# Nanobody variants against an Olee1-like protein

Target, an Olee1-like protein from Malpighiales: MAKSYLIALCFYSILSYAYADSWMVEGKVYCDSCRVEFETKLTQSLPGATVRLECRERDNGTVTYTVEGISDSKGSYHMEVPGEHEDEICEVKTVKSSREDCGEPFKGNVRARILLTKNVGVLGRRRFANPLGFMTKKPHTECNKVLEDMGFLPSEVEL

Starting nanobody (VHH): QVQLQESGGGLVQAGGSLRLSCAASGTDVRLYVMGWYRQAPGKQREWVAGISTSGSTVYADFVKGRFTISRDNAKNTVFLQMNSLKPEDTAVYYCNRMDYDPWDDDEPWGKGTQVTVSS

The predicted pose of the binder on its target:
Amino acid sequence: MAKSYLIALCFYSILSYAYADSWMVEGKVYCDSCRVEFETKLTQSLPGATVRLECRERDNGTVTYTVEGISDSKGSYHMEVPGEHEDEICEVKTVKSSREDCGEPFKGNVRARILLTKNVGVLGRRRFANPLGFMTKKPHTECNKVLEDMGFLPSEVEL
Amino acid sequence: QVQLQESGGGLVQAGGSLRLSCAASGTDVRLYVMGWYRQAPGKQREWVAGISTSGSTVYADFVKGRFTISRDNAKNTVFLQMNSLKPEDTAVYYCNRMDYDPWDDDEPWGKGTQVTVSS
């Protein structure tokens, strides 16, 4: 009887550890038809794109966790991240596009930092990363007009 | 090093079904996002379906619930169940890791498997 109880307690501890709370990391991948590395009314959702979450130790940069996801029909991805990562730097990055005509990676805005901690005023364990994307080979012909309508100066929309 | 071997294609009547298999070596299908692509004559390879490292599945819009991607970790194999096939599905089907460039022929593509759907 004592042996069976101890085995059951150990099994429950293993099960509790296996059921450790998970984060849900969510975000979007878009096709940047203006090559500006942010969304405009000319952007399109980008289904089937591969993204990667990497968490690294703050002190030495050692990768502690990685998982890859795929954007769905709306360009959204949902990656389950088990465990606690409060003391780590976690970032989502694009890996590969699903469209040849929109497969050029961003040069500046390539990563989205995400905080996997309850100490940021967000309830629950769902965390939303900033949108990421890929660029078309050439800007859409309407891009200069769209960017001017958004309030950018002509020098800021040089395409 | 990475090798993919597709099989299960063939000639089928419209409305029929096929089950494609992709045996992998030199890579572990559990550790990467795996996908199916297809290439019709005169067209570029296009994405069809993907399965994430956690087992979540996503599909191109044209699939419309007709295909199902799955993975058998013990056999290091990825599958594509294709139902309600249409003549527009006629293509060579390939599997690969979705972190590879689908338009770069230097990636470790297999020979693919021909699917032909007759009307």
């Amino acid at each position: 009887m004592a042996k069976s109880y101890l085995i059951a307690l150990c099994f429950y501890s293993i099960l509790s550890y296996a059921y450790a709370d998970s984060w849900m990391v969510e975000g979007k991948v878009y096709c940047d038809s203006c090559r500006v590395e942010f969304e405009t009314k000319l952007t399109q959702s980008l289904p089937g794109a591969t993204v990667r979450l990497e968490c690294r130790e703050r002190d030495n940069g050692t990768v502690t966790y990685t998982v890859e996801g795929i954007s769905d029909s709306k360009g959204s991805y949902h990656m389950e991240v088990p465990g606690e990562h409060e003391d780590e730097i976690c970032e989502v990055k694009t890996v590969k596009s699903s469209r040849e005509d929109c497969g050029e990676p961003f040069k500046g805005n390539v990563r989205a930092r995400i905080l996997l901690t309850k100490n940021v005023g967000v309830l629950g364990r769902r965390r939303f990363a900033n949108p990421l994307g890929f660029m078309t080979k050439k800007p859409h012909t309407e891009c200069n007009k769209v960017l001017e309508d958004m309030g950018f100066l002509p020098s800021e929309v040089e395409l | 090093q990475v090798q993919l071997q597709e099989s299960g294609g063939g000639l089928v009547q419209a409305g029929g079904s096929l089950r494609l298999s992709c045996a992998a070596s030199g890579t572990d299908v559990r550790l990467y996002v795996m996908g199916w692509y297809r290439q019709a004559p005169g067209k570029q390879r296009e994405w069809v379906a993907g399965i994430s490292t956690s087992g979540s599945t996503v599909y191109a819009d044209f699939v419309k619930g007709r295909f199902t991607i799955s993975r058998d970790n013990a056999k290091n194999t990825v599958f594509l169940q294709m139902n309600s096939l249409k003549p527009e599905d006629t293509a060579v089907y390939y599997c690969n890791r979705m972190d590879y460039d689908p338009w770069d022929d230097d990636e470790p593509w297999g020979k693919g498997t021909q699917v032909t759907v007759s009307s």

In the starting model, the nanobody covered target strand residues around Thr50, Glu68, Ile70 and Lys96, along with neighboring loops. Binder Val33, Val58 and Met98 gathered around target Ile70, while binder Trp103 lay along target Ser98 to Glu100. Every structure and binding effect described here was computed, not measured.

Residues are numbered sequentially along each chain, without an antibody numbering scheme. All mutations were in the binder, and each variant was built from and compared with the baseline, the best design up to that point.

## 1. Y32R/G50A

Y32R/G50A was predicted to be strongly deleterious. In CDR1, Tyr32 had grazed target Glu68, but Arg32 found no lasting partner. In CDR2, the methyl group of Ala50 rested against target Ile70, which glycine had only skimmed.

The binder also shifted. Its Arg45 gained a salt bridge to target Glu100, but Val33, Met98 and Trp103 lost contact with target Thr50, Ile70 and Ser98, respectively. These losses may have outweighed the gains, and the starting design remained the baseline.

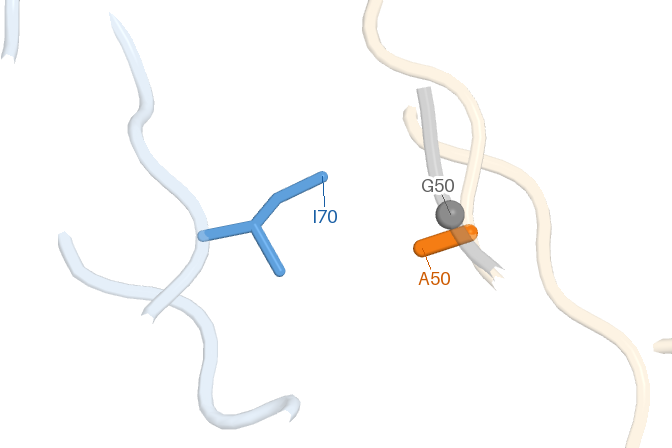
G50A beside target Ile70, with the old residue in gray, the new side chain in orange and the target in blue. Throughout, dashed lines are the polar contacts of just the one model drawn; the text counts only contacts that most of the models share.

## 2. S54N/Y100F

With S54N/Y100F, the modelled interaction got stronger, and both mutations entered the baseline. Ser54 in CDR2 had made no persistent contact, whereas Asn54 just reached target His78. In CDR3, Phe100 brushed target Lys96 as tyrosine had. Such marginal contacts did not explain the gain, and neither mutation could be credited alone.

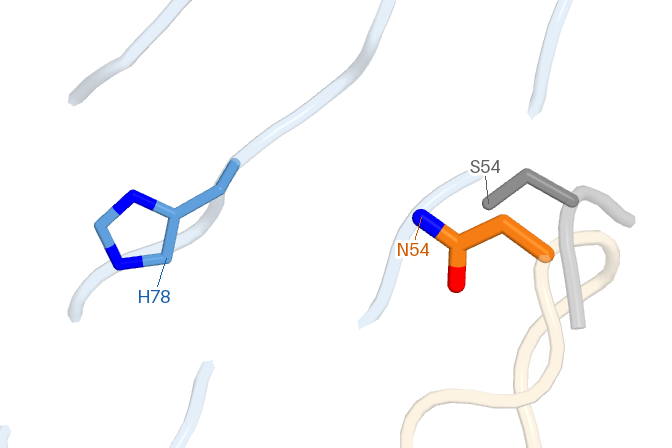
S54N and target His78.

## 3. S56W/D99I

S56W/D99I was expected to be a much weaker binder and was discarded. Ser56 in CDR2 had no stable partner, and Asp99 in CDR3 sat near the like charge of target Glu68. Isoleucine removed that apparent repulsion, yet the variant could not be placed reliably on the target. The bulky tryptophan, the loss of aspartate or both could have been responsible.

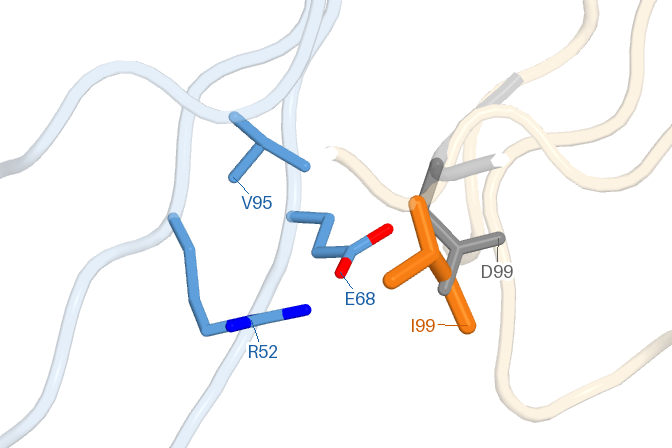
D99I with target Arg52, Glu68 and Val95.

## 4. N54S/D99E

The modelled interaction became far weaker with N54S/D99E, leaving the baseline unchanged. Ser54 undid the change near target His78, while Glu99 kept the negative charge on a longer side chain. No dependable binding pose emerged. Because the starting design had docked with Ser54, Glu99 was the likelier cause, suggesting that charge alone did not capture the role of Asp99.

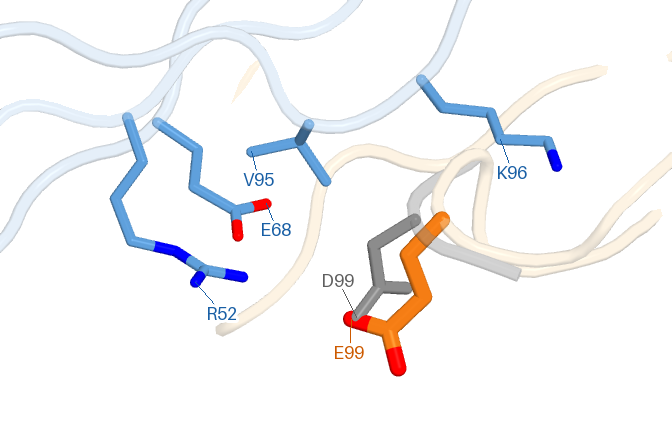
D99E with target Arg52, Glu68, Val95 and Lys96.

## 5. M98E

The single mutation M98E was expected to hurt severely and was not kept. Met98 in CDR3 had lain against target Gly48 and hydrogen-bonded through its backbone to target Thr50. With glutamate, the binder's placement became uncertain. A carboxylate is costly to strip of water, so this closely fitted, uncharged patch probably accommodated it poorly.

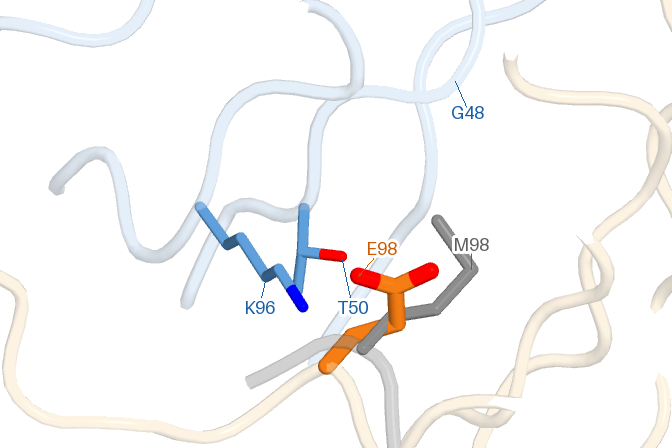
M98E with target Gly48, Thr50 and Lys96.

## 6. D99Q/D101S

D99Q/D101S was predicted to weaken binding greatly, so the baseline stood. The pair removed negative charge from CDR3, at Asp99 near target Glu68 and at Asp101, which had lightly touched target Lys96. Again no well-defined complex formed in the model. Any relief of repulsion was evidently insufficient, perhaps because the aspartates helped shape the loop or complemented nearby basic residues.

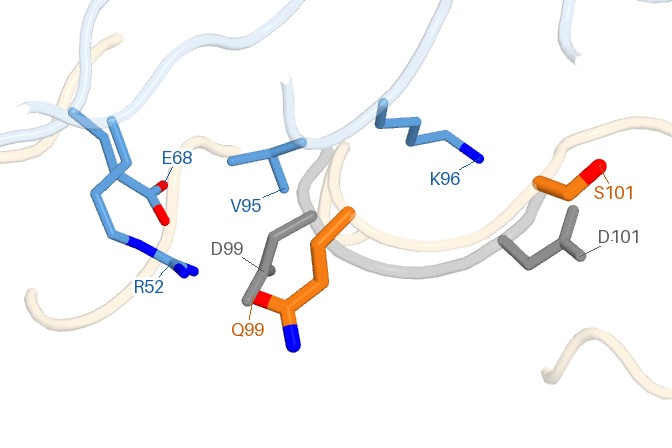
D99Q/D101S with target Arg52, Glu68, Val95 and Lys96.

## 7. V33L

V33L was predicted to be deleterious and was set aside. Leu33 in CDR1 met the same target residues as valine: Thr50, Glu68 and Ile70. However, binder Thr53 lost its hydrogen bond to the target Glu68 backbone, and the backbone of binder Met98 lost its bond to Thr50, although Met98 now leaned against that residue. The longer side chain plausibly disturbed the fit of the neighboring loops.

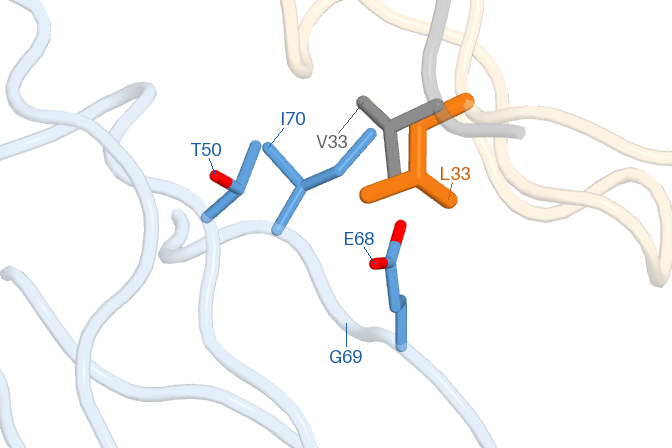
V33L with target Thr50, Glu68, Gly69 and Ile70.

## 8. P102S

P102S was expected to help and became the new baseline. Pro102 in CDR3 had rested against target Lys96, whereas Ser102 hydrogen-bonded to it. Binder Tyr37 and the backbone of binder Arg97 also bonded to Lys96, and the Asp99 backbone bonded to target Arg52. In exchange, the links from binder Thr53 to target Glu68 and from binder Met98 to target Gly48 disappeared.

Proline restricts backbone geometry, so its removal may have let CDR3 settle better against the target.

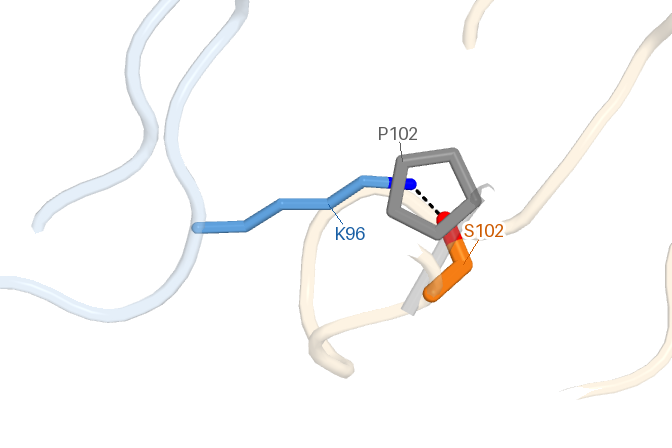
P102S and target Lys96.

## 9. V33H/W103Q

For V33H/W103Q, the modelled interaction was much weaker, and neither mutation was retained. His33 kept valine's contacts with target Glu68 and Ile70 and added a hydrogen bond to the Glu68 backbone. Trp103 in CDR3 had spanned target Lys96 to Glu100 and bonded to the Ser97 backbone, but Gln103 lay against target Pro105 instead.

Binder Tyr37, Asp99 and Ser102 also lost their hydrogen bonds, although binder Arg45 gained one to target Glu100. Loss of the broad aromatic surface was a plausible cause, as was added bulk at position 33.

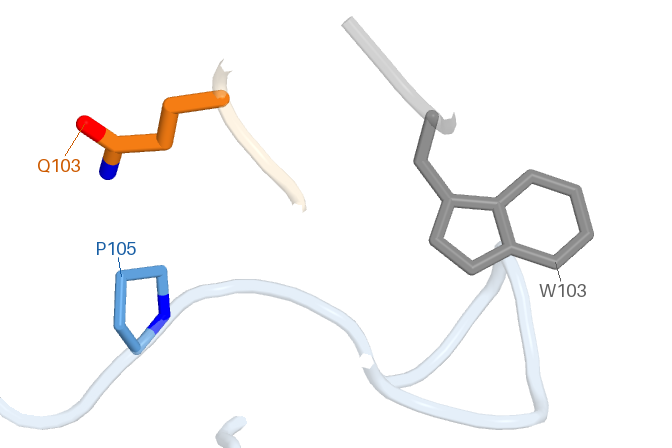
W103Q near target Pro105, with the old binder superimposed on the new pose.

## 10. S52L/N96R

S52L/N96R was expected to be a weaker binder and did not replace the baseline. Leu52 in CDR2 covered target Gly69 and Ile70, where serine had only grazed Ile70. At the base of CDR3, Asn96 had lightly touched target Lys96, and Arg96 brought a like charge close to it.

Binder Tyr37 and Arg97 lost their hydrogen bonds to that lysine. Disturbance there may have outweighed new contacts elsewhere, including binder Trp47 with target Ile70, although leucine could also have contributed.

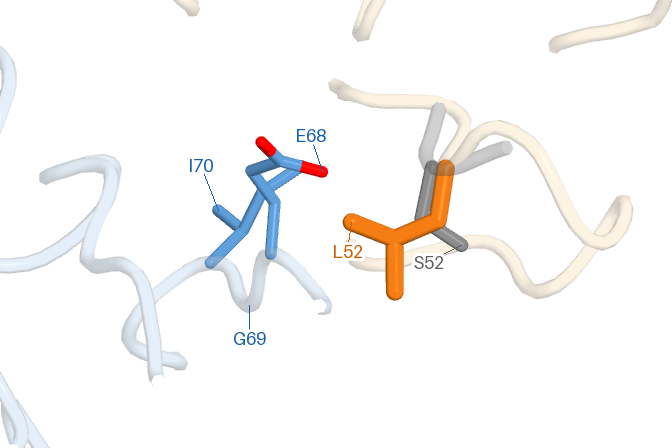
S52L with target Glu68, Gly69 and Ile70.

## 11. I51L/D99M

A large loss of binding was predicted for I51L/D99M, which was dropped. Ile51 in CDR2 had been at the fringe of target Ile70, and the Asp99 backbone had bonded to target Arg52. The variant had no trustworthy pose.

Hydrophobic, polar and acidic replacements of Asp99 had now all given this result. That suggested a structural role for the short aspartate side chain, though each replacement had come with another mutation.

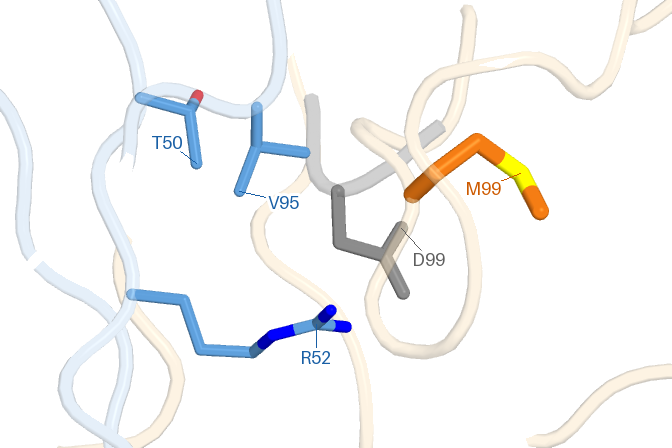
D99M with target Thr50, Arg52 and Val95.

## 12. N96K/F100L

N96K/F100L was expected to hurt, and the baseline was kept. Binder Lys96 only skimmed target Lys96, and Leu100 stayed as peripheral to target Val95 and Lys96 as phenylalanine had been. Nevertheless, binder Tyr37 and Arg97 lost their bonds to the target lysine, and Asp99 lost its bond to target Arg52. As with arginine, a long basic residue at position 96 may have unsettled this region, but an effect of Leu100 could not be excluded.

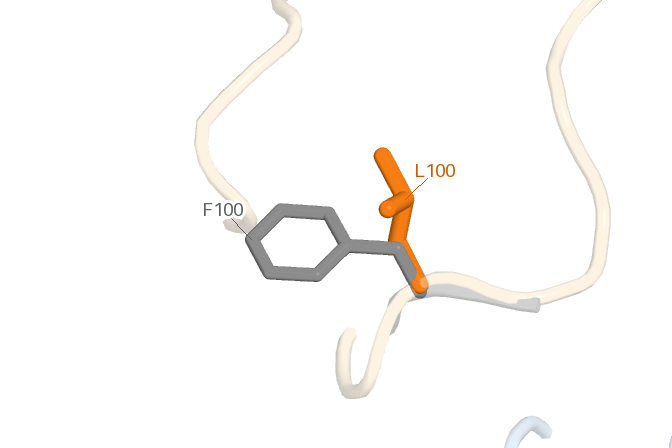
F100L, with no target residue near enough to be drawn.

## 13. S52T/F100Y

S52T/F100Y was predicted to be beneficial and was adopted as the baseline. Thr52, a methyl group larger than serine, made firmer contact with target Ile70. The restored Tyr100 remained marginal to target Val95 and Lys96. Binder Trp47 also reached Ile70, Asp61 met target Ser73, and Met98 regained target Gly48.

The hydrogen bonds from binder Tyr37, Asp99 and Ser102 were lost, so they appeared dispensable here. Closer packing around Ile70 offered a reasonable explanation for the gain, although Thr52 was never tested alone.

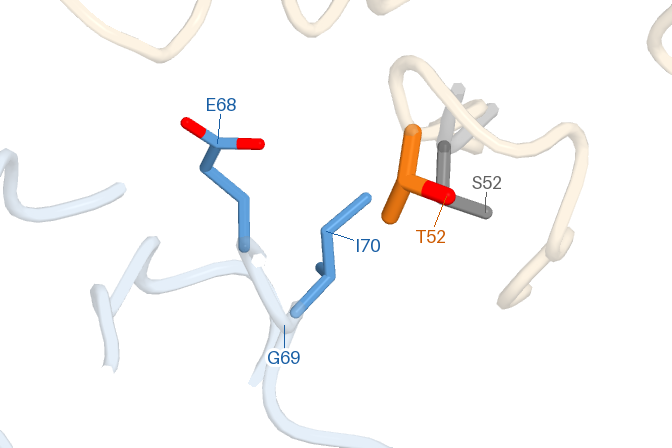
S52T with target Glu68, Gly69 and Ile70.

## 14. S102Q/D105Q

S102Q/D105Q was predicted to be neutral and was not carried forward. Ser102 by now only brushed target Val95, and Gln102 made no lasting contact. Neither aspartate nor glutamine at CDR3 position 105 engaged the target. This tolerance fitted the idea that P102S had helped chiefly by removing proline.

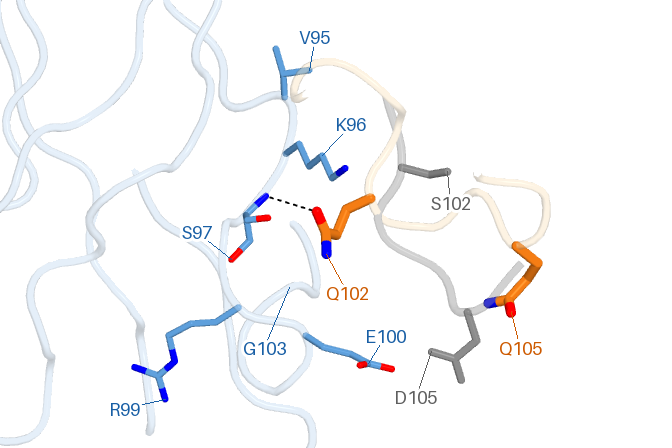
S102Q/D105Q with target Val95, Lys96, Ser97, Arg99, Glu100 and Gly103.

## 15. M98Q/W103F

The modelled interaction was essentially unchanged by M98Q/W103F, and the baseline stayed. Gln98 gave up methionine's packing with target Gly48 and Ile70, but kept the backbone bond to Thr50 and added hydrogen bonds to Thr50 and the Gly48 backbone. Phe103 lay against target Glu104 and Pro105, whereas tryptophan had contacted Glu100.

A neutral amide thus seemed acceptable where glutamate had not been, as did a smaller aromatic ring at position 103. Opposing effects could also have cancelled.

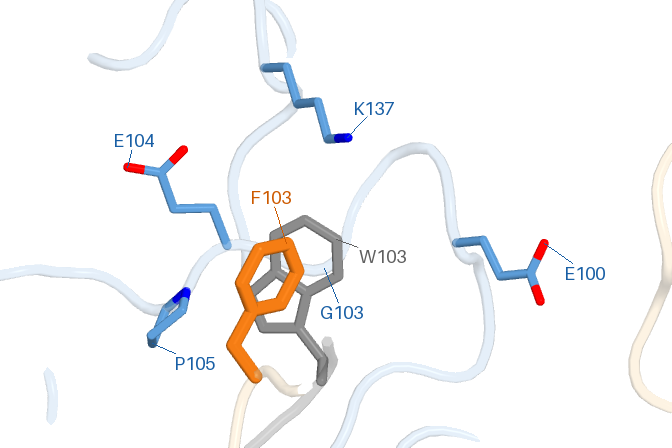
W103F with target Glu100, Gly103, Glu104, Pro105 and Lys137.

## Final design and target preferences

The best design overall came from variant 13: QVQLQESGGGLVQAGGSLRLSCAASGTDVRLYVMGWYRQAPGKQREWVAGITTNGSTVYADFVKGRFTISRDNAKNTVFLQMNSLKPEDTAVYYCNRMDYDSWDDDEPWGKGTQVTVSS

It differed from the start by S52T/S54N/P102S and was predicted to bind far more strongly, through a confidently modelled interface.

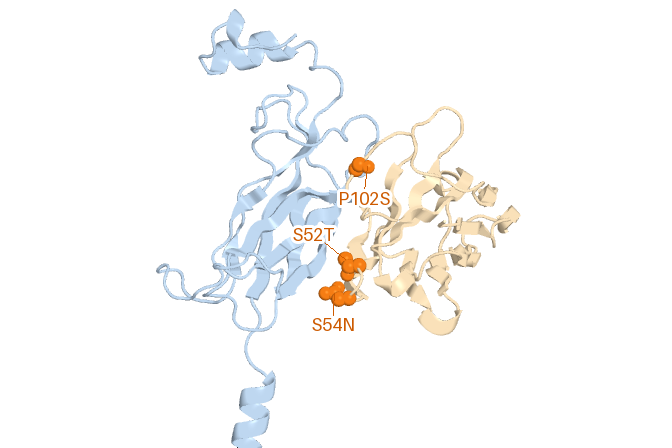
The final complex, with the target in pale blue, the binder in pale orange and side chains that differ from the start as orange spheres.

The predictions favored close packing around target Ile70, supplied by binder Val33, Trp47, Thr52, Val58 and Met98. Compact, branched side chains suited positions 33 and 52, while position 98 took methionine or possibly glutamine, with its backbone bonded to target Thr50. Target Lys96 was met by the binder Arg97 backbone and a salt bridge from Glu107. Toward the neighboring target loop, the models favored an aromatic residue at binder position 103 and a polar residue over proline at 102.

The clearest things to avoid were glutamate at position 98 and leucine at 33. Paired mutations also argued, less directly, against basic residues at binder position 96 and against replacing Asp99, despite its apparently unfavorable position near target Glu68 in the starting model.